# Substitutions in a nanobody against bacterial single-stranded DNA-binding protein

Target sequence: MSINVCTFSGRLGRDSEARYTPSGTAILEFSLAVDTGFGDKKSSFWLRCAMFGDRGQKLSQYLLKGQQVIVSGEFSPREYQAKDGTTKLSMDLRVGTVELIGGKQDGGYRDSPPPPQPKPQSSAAPSTRKPATFDDMDDDIPF

Starting nanobody: QVQLQESGGGLVQPGGSLRLSCAASGTDFGGFYQGWYRQAPGKERELVASIFFDGITDYAESVEGRFTISRDNVKNTLYLQMNSLKPEDTAMYYCRDFWTDSWGQGTQVTVSS

Backbone model:
């Protein structure tokens, strides 16, 4: 009925994480630093992304820290209450398509630094997280 | 640091109902992707219900139609409504925030006559 399609380009802040829903649907989770503005007004924001289905699992080995992508999907700005009582927004995207920009991963560097991002933790609990060449970075992922 | 605390567990007879709550505290929670796991004695931890930032839910076959996950973003609280409980639902129940990879301490649910 309604249309909600947004397209972004950005760079992953850390390796994507692969998991499964309770019914077994594959999920690929990742964050993108999305640049805004021009020249001296250049800045960026974080986009939290989830991609459902087996295609995301196949892409996980390529969606590593620093990889540039174009994503398109359903955008949901979501309000939540911060600890200090203020209202904040989360920029969330249910990804329908992903296009890799350029070639293979080159080590995760970019021309401008992304803003600080909340750190997800690799806990002791069981996980369906994909194996990645950067597993030794799970406990400390500075940006 | 996100901290999660479950509550609402207890002893209930077969066919009964319980509502579990998971309150987030500490730093900003966000509520991107969350779920409930359970672990029965001698078994591995099982993801039984999950909810995404856009409200879409998913359930394990063993609880489909009986359990309902929901979330209050203003209160930073995740819920699990458990109806038509069976003895095989007896387990320690844990909430998890996948984005921060945070776990609660668990709340015991025991279903027995």
């Amino acid at each position: 009925m309604s249309i909600n399609v947004c397209t972004f380009s950005g760079r992953l802040g850390r390796d994507s994480e692969a998991r499964y829903t309770p019914s077994g649907t594959a999920i690929l989770e990742f964050s993108l630093a999305v640049d805004t503005g021009f020249g001296d007004k250049k800045s960026s924001f974080w986009l939290r992304c989830a991609m459902f289905g087996d295609r995301g699992q196949k892409l996980s080995q390529y969606l590593l820290k620093g990889q540039q992508v174009i994503v398109s999907g359903e955008f949901s700005p979501r309000e939540y209450q911060a600890k200090d009582g203020t209202t904040k927004l989360s920029m969330d995207l249910r990804v329908g398509t992903v296009e890799l920009i350029g070639g293979k991963q080159d080590g995760g560097y970019r021309d401008s630094p992304p803003p600080p991002q909340p750190k997800p933790q690799s806990s002791a609990a069981p996980s369906t997280r994909k194996p990645a060449t950067f597993d030794d970075m799970d406990d400390d992922i500075p940006f | 640091q996100v901290q999660l605390q479950e509550s609402g567990g207890g002893l209930v007879q077969p066919g009964g109902s319980l509502r579990l709550s998971c309150a987030a505290s500490g730093t900003d929670f966000g509520g991107f992707y969350q779920g409930w796991y359970r672990q029965a004695p001698g078994k591995e931890r099982e993801l039984v219900a999950s909810i995404f930032f856009d409200g879409i839910t998913d359930y394990a076959e063993s609880v489909e139609g009986r359990f309902t996950i929901s979330r209050d973003n203003v209160k930073n609280t995740l819920y699990l409504q458990m109806n038509s409980l069976k003895p095989e639902d007896t387990a320690m129940y844990y909430c998890r925030d996948f984005w921060t990879d945070s776990w609660g301490q668990g709340t015991q649910v025991t279903v027995s006559s």

The site lay mostly on the target's β-strands. It combined a nonpolar patch (I27, A50, F52), a turn at T21, P22 and S23, and several arginines (R19, R48, R78, R94). All three CDR loops of the nanobody reached the site, with help from its framework.

All structures and binding outcomes here came from computation, not measurement. Numbering is sequential along each chain and follows no antibody scheme. Below, residues belong to the binder unless marked as the target's.

## Step 1: F to L at position 53

F53, in CDR2, lay against target S76, D92, L93 and R94. With leucine in place, predicted binding fell sharply, and the starting design remained the current lead. No reliable pose emerged, so a need for a broad aromatic ring here could only be inferred.

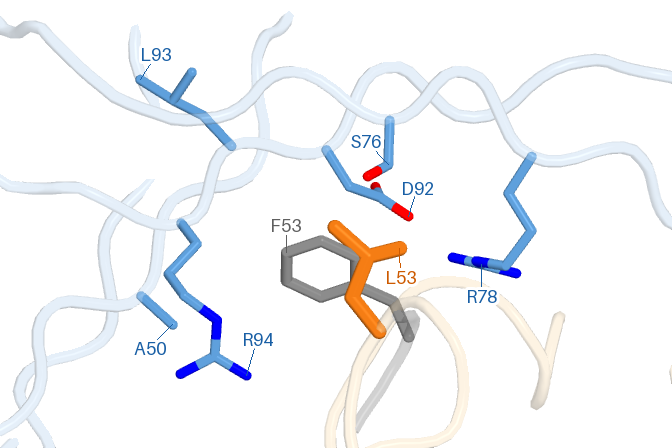
F to L at position 53, laid onto the earlier pose, with the old side chain gray, the new one orange and target residues including S76, D92 and R94 blue. These views use one predicted model apiece and draw its polar contacts as dashes; only those that persist from model to model count as bonds in the text.

## Step 2: F to Y at position 29

F29, in CDR1, had no consistent target contact. The variant was predicted to bind more strongly and became the current lead. Y29 only grazed target R48 and Y80, but the G30 backbone switched its hydrogen bond from target R78 to R48, and W99 reached target E29. The added hydroxyl may have acted indirectly, by adjusting how the loop sat.

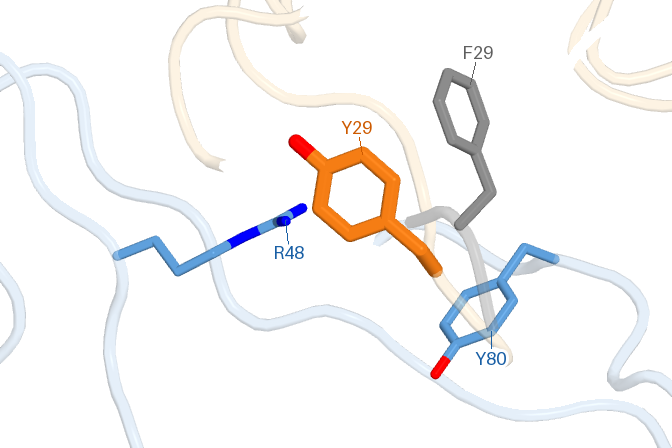
F to Y at position 29, with target R48 and Y80.

## Step 3: G to D at position 30

G30, in CDR1, hydrogen-bonded through its backbone to target R48. The aspartate form was modelled to grip less tightly and was dropped. D30 gained a salt bridge to target R48 and contacts with target R78 and Y80, but D28 and G31 lost hydrogen bonds to target K83 and R78, respectively. Glycine's flexibility probably mattered more than the new charge pair.

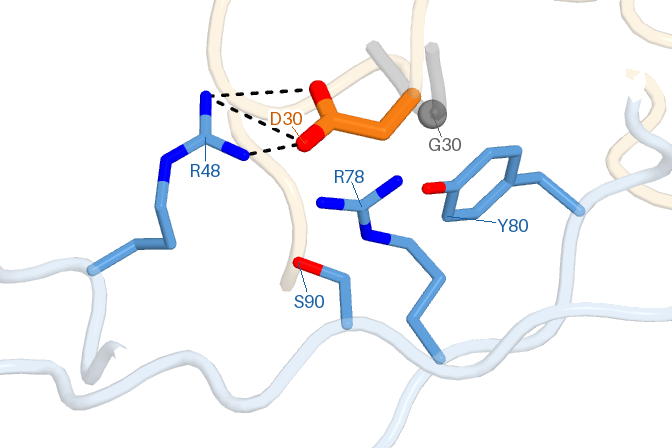
G to D at position 30, with target R48, R78 and Y80.

## Step 4: F to Y at position 53, R to Y at position 96

F53 rested on target S76, R78 and D92 through R94, while R96, in CDR3, sat near the like-charged target R19. Together the substitutions helped predicted binding, and both were carried forward. Y53 touched fewer residues but hydrogen-bonded to the backbone of target R94. Y96 only brushed target R19, which now formed a salt bridge with D101. Relief of charge repulsion was a plausible cause, though neither substitution was tested alone.

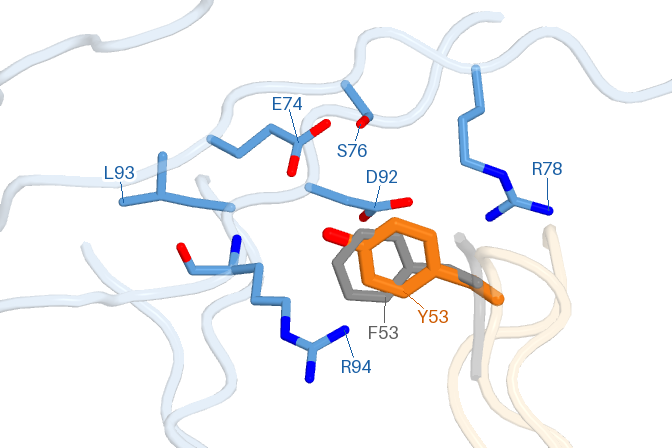
F to Y at position 53, with target R78, D92 and R94.

## Step 5: F to L at position 52, Y to F at position 53

In CDR2, binder F52 met target A50 and F52, while Y53 engaged target R78, D92 and R94. With both substitutions in place, predicted binding rose, giving a new current lead. L52 added contact with target R94, F53 recovered its broad packing, I56 settled against target F52 and R94, and N73 hydrogen-bonded to target R78. The pair apparently let CDR2 fit more closely.

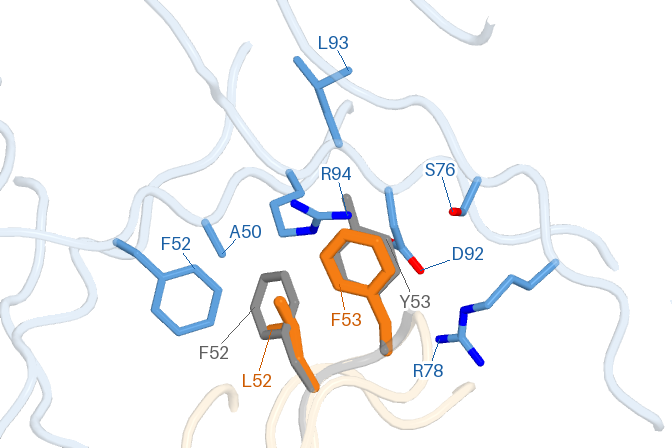
F to L at position 52 and Y to F at position 53, with the old binder laid onto the new pose beside target A50, F52, D92 and R94.

## Step 6: D to S at position 58, Y to W at position 96

D58, in CDR2, lay along the target's turn and hydrogen-bonded to its T21 and S23; Y96 skimmed target R19. The variant was predicted to bind far more weakly than the current lead and was discarded. The binder shifted, S58 lost contact, and W96 met target T21 and P22. Either the shorter serine or the bulkier tryptophan could have been responsible.

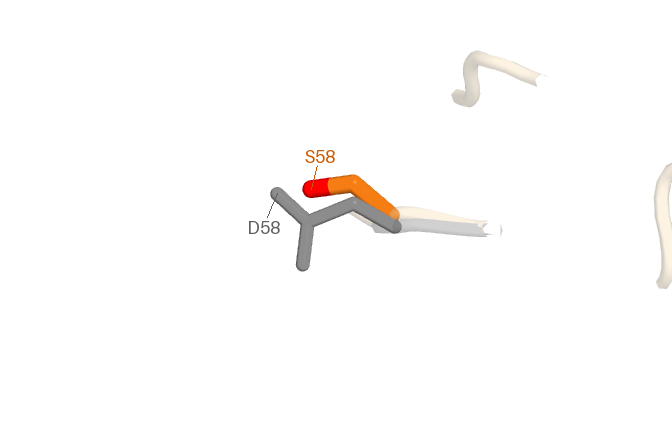
D to S at position 58, with the old binder laid onto the new pose and no target residue near enough to draw.

## Step 7: T to I at position 27, Y to F at position 29

T27, in CDR1, had no regular partner, and Y29 lightly touched target R48, Y80 and F143. The doubly substituted form gripped far less tightly in the prediction and was not kept. It gave no dependable pose to explain the loss. The result agreed with the earlier preference for Y29, but isoleucine may also have contributed.

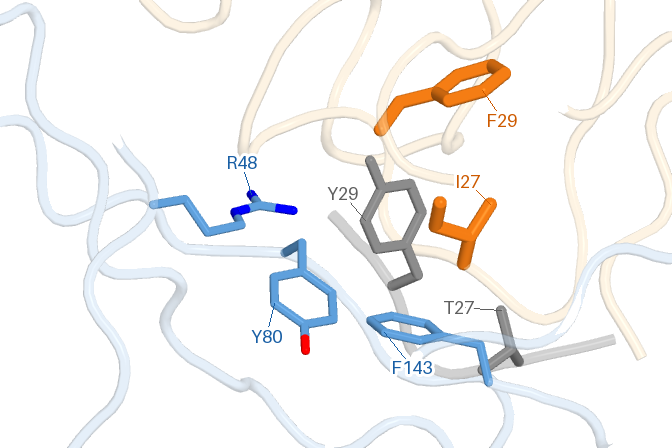
T to I at position 27 and Y to F at position 29, laid onto the earlier pose beside target R48, Y80 and F143.

## Step 8: I to F at position 56, T to L at position 100

I56 leaned on target F52 and R94; T100, in CDR3, made no lasting contact. The pair left predicted binding about level, and the current lead stood. In a shifted pose, F56 retained target F52 and L100 grazed target F143. The extra nonpolar bulk seemed to find little more to cover.

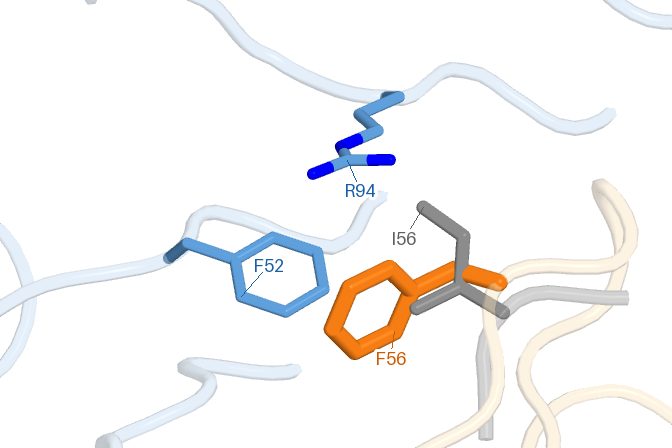
I to F at position 56, with target F52 and R94.

## Step 9: F to Y at position 32

F32, in CDR1, nestled among target E29, R48, C49, A50 and D92. With tyrosine in place, predicted binding fell, so phenylalanine stayed. Y32 hydrogen-bonded to the backbone of target C49 but lost target D92, and the binder moved, parting W99 from target E29. Accommodating the hydroxyl probably cost more than the bond returned.

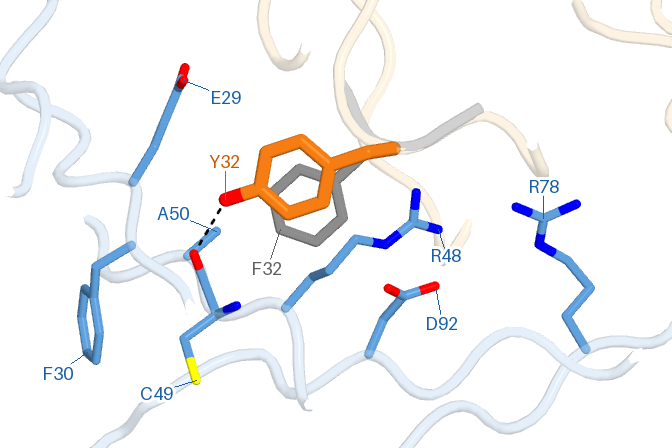
F to Y at position 32, with target E29, R48, C49 and D92.

## Step 10: L to F at position 52, I to V at position 56

L52 and I56 shared target F52 and R94, with L52 also touching target A50. The variant was predicted to bind less strongly than the current lead and was set aside. As the pose changed, binder F52 gained target I27 but lost target R94, which V56 scarcely reached. Looser packing around that arginine may have explained the pair's decline.

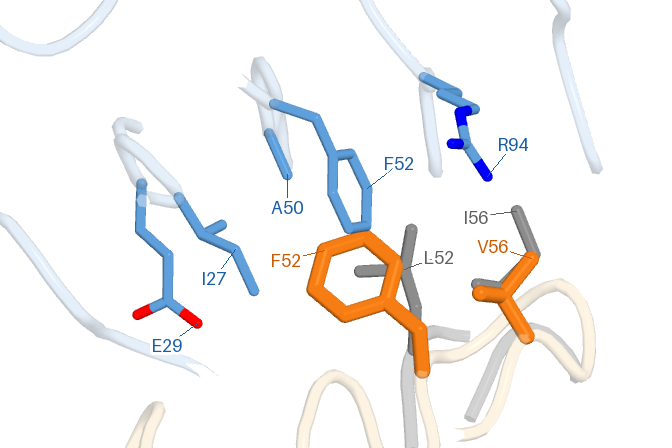
L to F at position 52 and I to V at position 56, with target I27, A50, F52 and R94.

## Step 11: L to V at position 52, D to H at position 58

L52 covered target A50, F52 and R94, and D58 held the target's turn. This form had a much weaker predicted grip and was rejected. In the altered pose, V52 lost target A50, H58 found no stable partner, and L47 and S50 lost target T21 and P22, respectively. Loosening at the turn was a likely cause, though not attributable to either substitution alone.

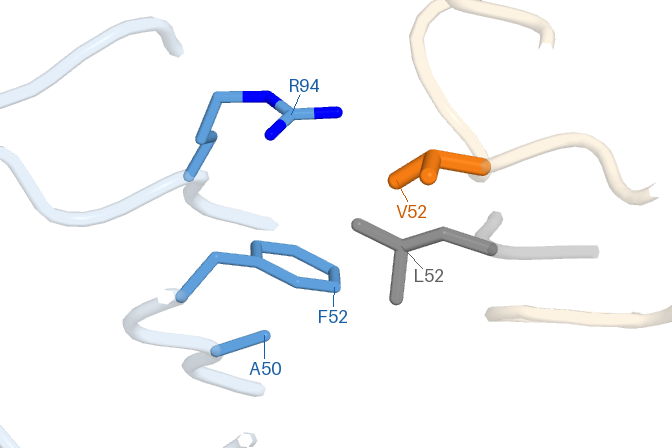
L to V at position 52, with target A50, F52 and R94.

## Step 12: F to E at position 32

The F32 ring spanned target E29, R48, C49, A50 and D92. Glutamate hurt predicted binding and was not retained. E32 formed a salt bridge with target R48 but gave up the ring's other contacts, and the pose shifted. One charge pair apparently could not replace broad packing, particularly near two acidic target residues.

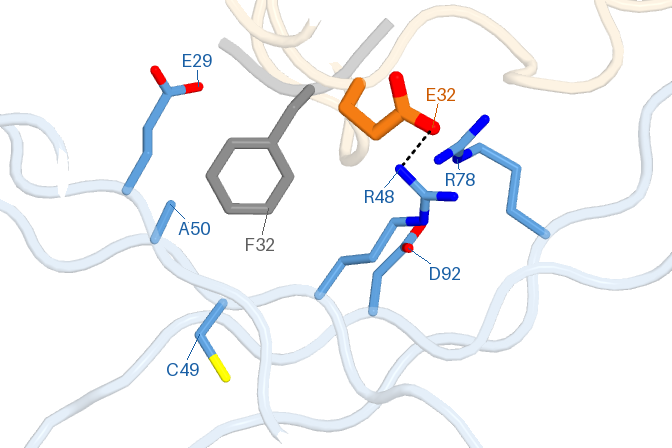
F to E at position 32, with target E29, R48 and D92.

## Step 13: Y to I at position 29

Y29 made only glancing contact with target R48, Y80 and F143. With isoleucine in place, predicted binding fell steeply, so tyrosine stayed. I29 had no persistent contact, the binder moved, and G30 and G31 lost their backbone hydrogen bonds to target R48 and R78. This suggested that tyrosine supported the shape of CDR1.

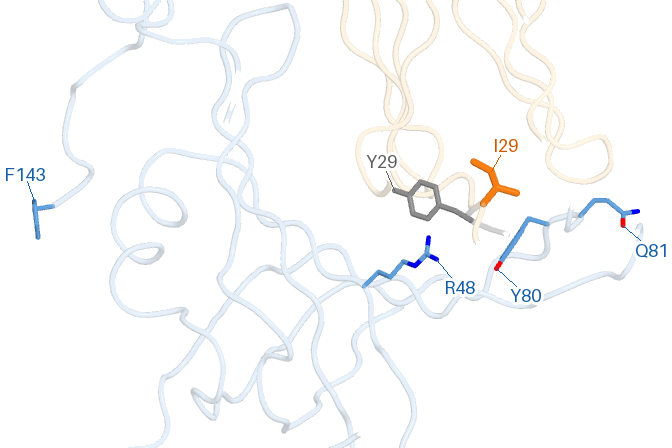
Y to I at position 29, with target R48, Y80 and F143.

## Step 14: D to F at position 58

D58 hydrogen-bonded to target T21 and S23. The variant was predicted to bind about as strongly as the current lead, which stood. F58 lacked those bonds but lay against target T21, P22 and F52. Nonpolar packing seemed to compensate, implying that contact with the turn mattered more than charge.

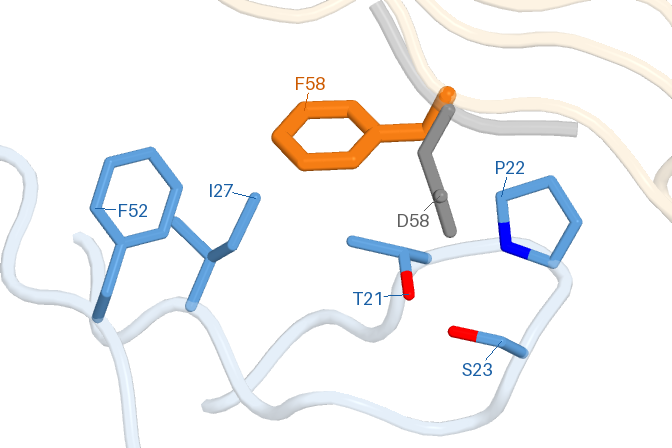
D to F at position 58, with target T21, P22, S23 and F52.

## Step 15: I to A at position 56, D to Q at position 101

I56 contacted target F52 and R94. D101, in CDR3, formed a salt bridge with target R19 but sat near the acidic target E17. The new form was modelled to grip about as tightly and was not adopted. A56 hardly reached target R94, while Q101 hydrogen-bonded to target E17. Trading repulsion for a hydrogen bond may have offset the lost salt bridge and packing.

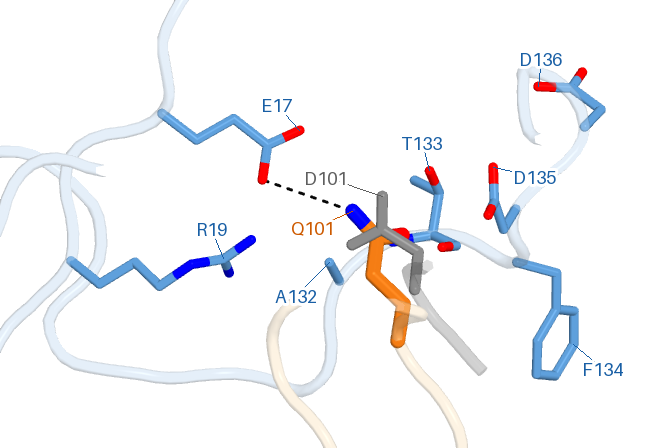
D to Q at position 101, with target residues including E17 and R19.

## Step 16: S to Q at position 50

S50, in CDR2, sat against target P22. Glutamine greatly hurt predicted binding and was discarded. In the displaced pose, Q50 made no steady contact, and D58 lost its bond to the backbone of target S23. The longer side chain probably lacked room beside the turn.

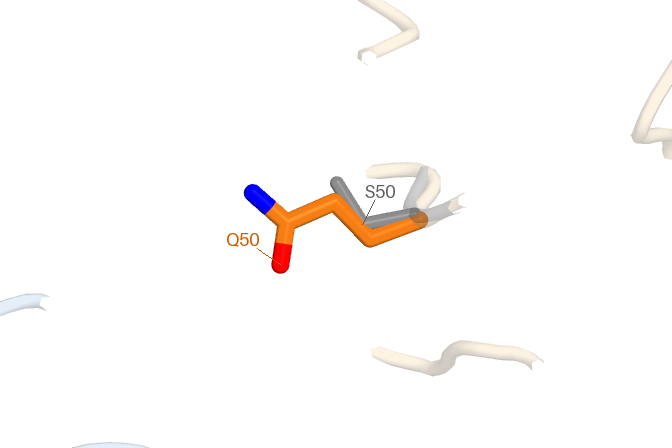
S to Q at position 50, with the old binder laid onto the new pose and no target residue near enough to draw.

## Step 17: L to F at position 52, W to Y at position 99

L52 touched target A50, F52 and R94; W99, in CDR3, stretched across target E29, F30, S31 and R48. With both substitutions in place, predicted binding dropped sharply, and neither was kept. The binder shifted, and its F52 again traded target R94 for I27. Y99 gained target K119 but, of tryptophan's partners, retained only target R48. The smaller ring may have compounded a poorer fit at position 52.

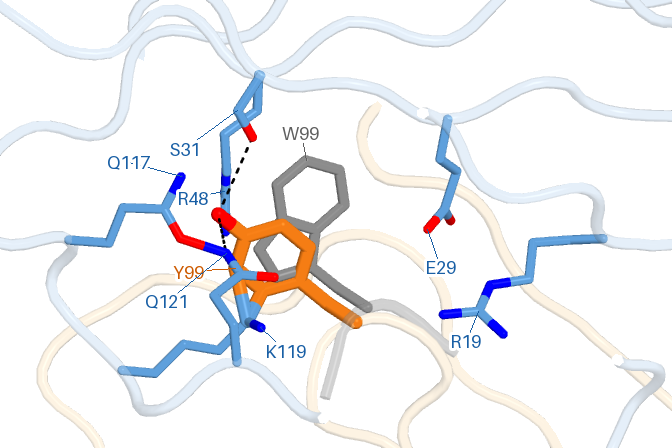
W to Y at position 99, with target E29, S31, R48 and K119.

## Step 18: I to Y at position 56, F to P at position 98

I56 bordered target F52 and R94, while F98, in CDR3, held target R19 by packing and a backbone hydrogen bond. The variant was predicted to bind less strongly, leaving the current lead unchanged. In a shifted pose, Y56 kept only target F52, and P98 touched target R19 without the bond. Proline's rigid backbone, which lacks an amide hydrogen, offered one explanation, though its effect was not isolated.

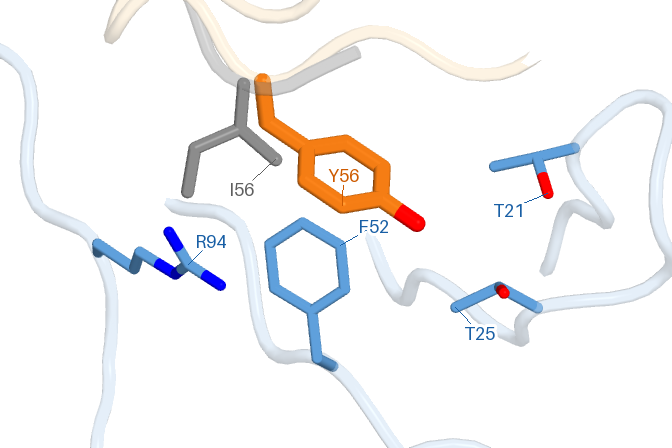
I to Y at position 56, with target T21, T25, F52 and R94.

## The resulting design and the target's preferences

The best design came from step 5 and was predicted to bind far more strongly than the start. It carried F to Y at position 29, F to L at position 52 and R to Y at position 96.

Final sequence: QVQLQESGGGLVQPGGSLRLSCAASGTDYGGFYQGWYRQAPGKERELVASILFDGITDYAESVEGRFTISRDNVKNTLYLQMNSLKPEDTAMYYCYDFWTDSWGQGTQVTVSS

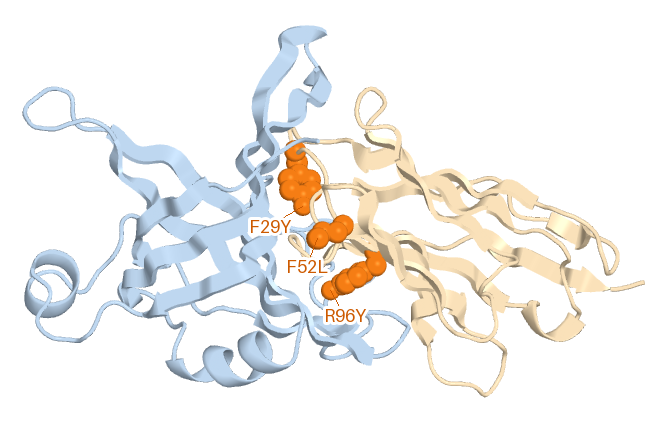
The final complex, with the target pale blue, the binder pale orange and side chains that differ from the start as orange spheres.

The predictions favored aromatic rings spread across the target's strands: phenylalanine at positions 32 and 53 and, on less direct evidence, tryptophan at 99. In CDR1 they favored Y29 and G30, apparently to preserve the loop's hydrogen bonds to the target. Beside the target's turn they preferred a small serine at 50 and a residue at 58 that stayed in contact, whether aspartate or phenylalanine.

Support for leucine at 52, a neutral tyrosine at 96 near target R19 and a backbone hydrogen bond at 98 came only from paired substitutions. Positions 56, 100 and 101 tolerated some change, also in pairs.

The predictions disfavored replacing the central rings with aliphatic or charged side chains, adding bulk at 50, and gaining a salt bridge or hydrogen bond at the expense of the surrounding fit.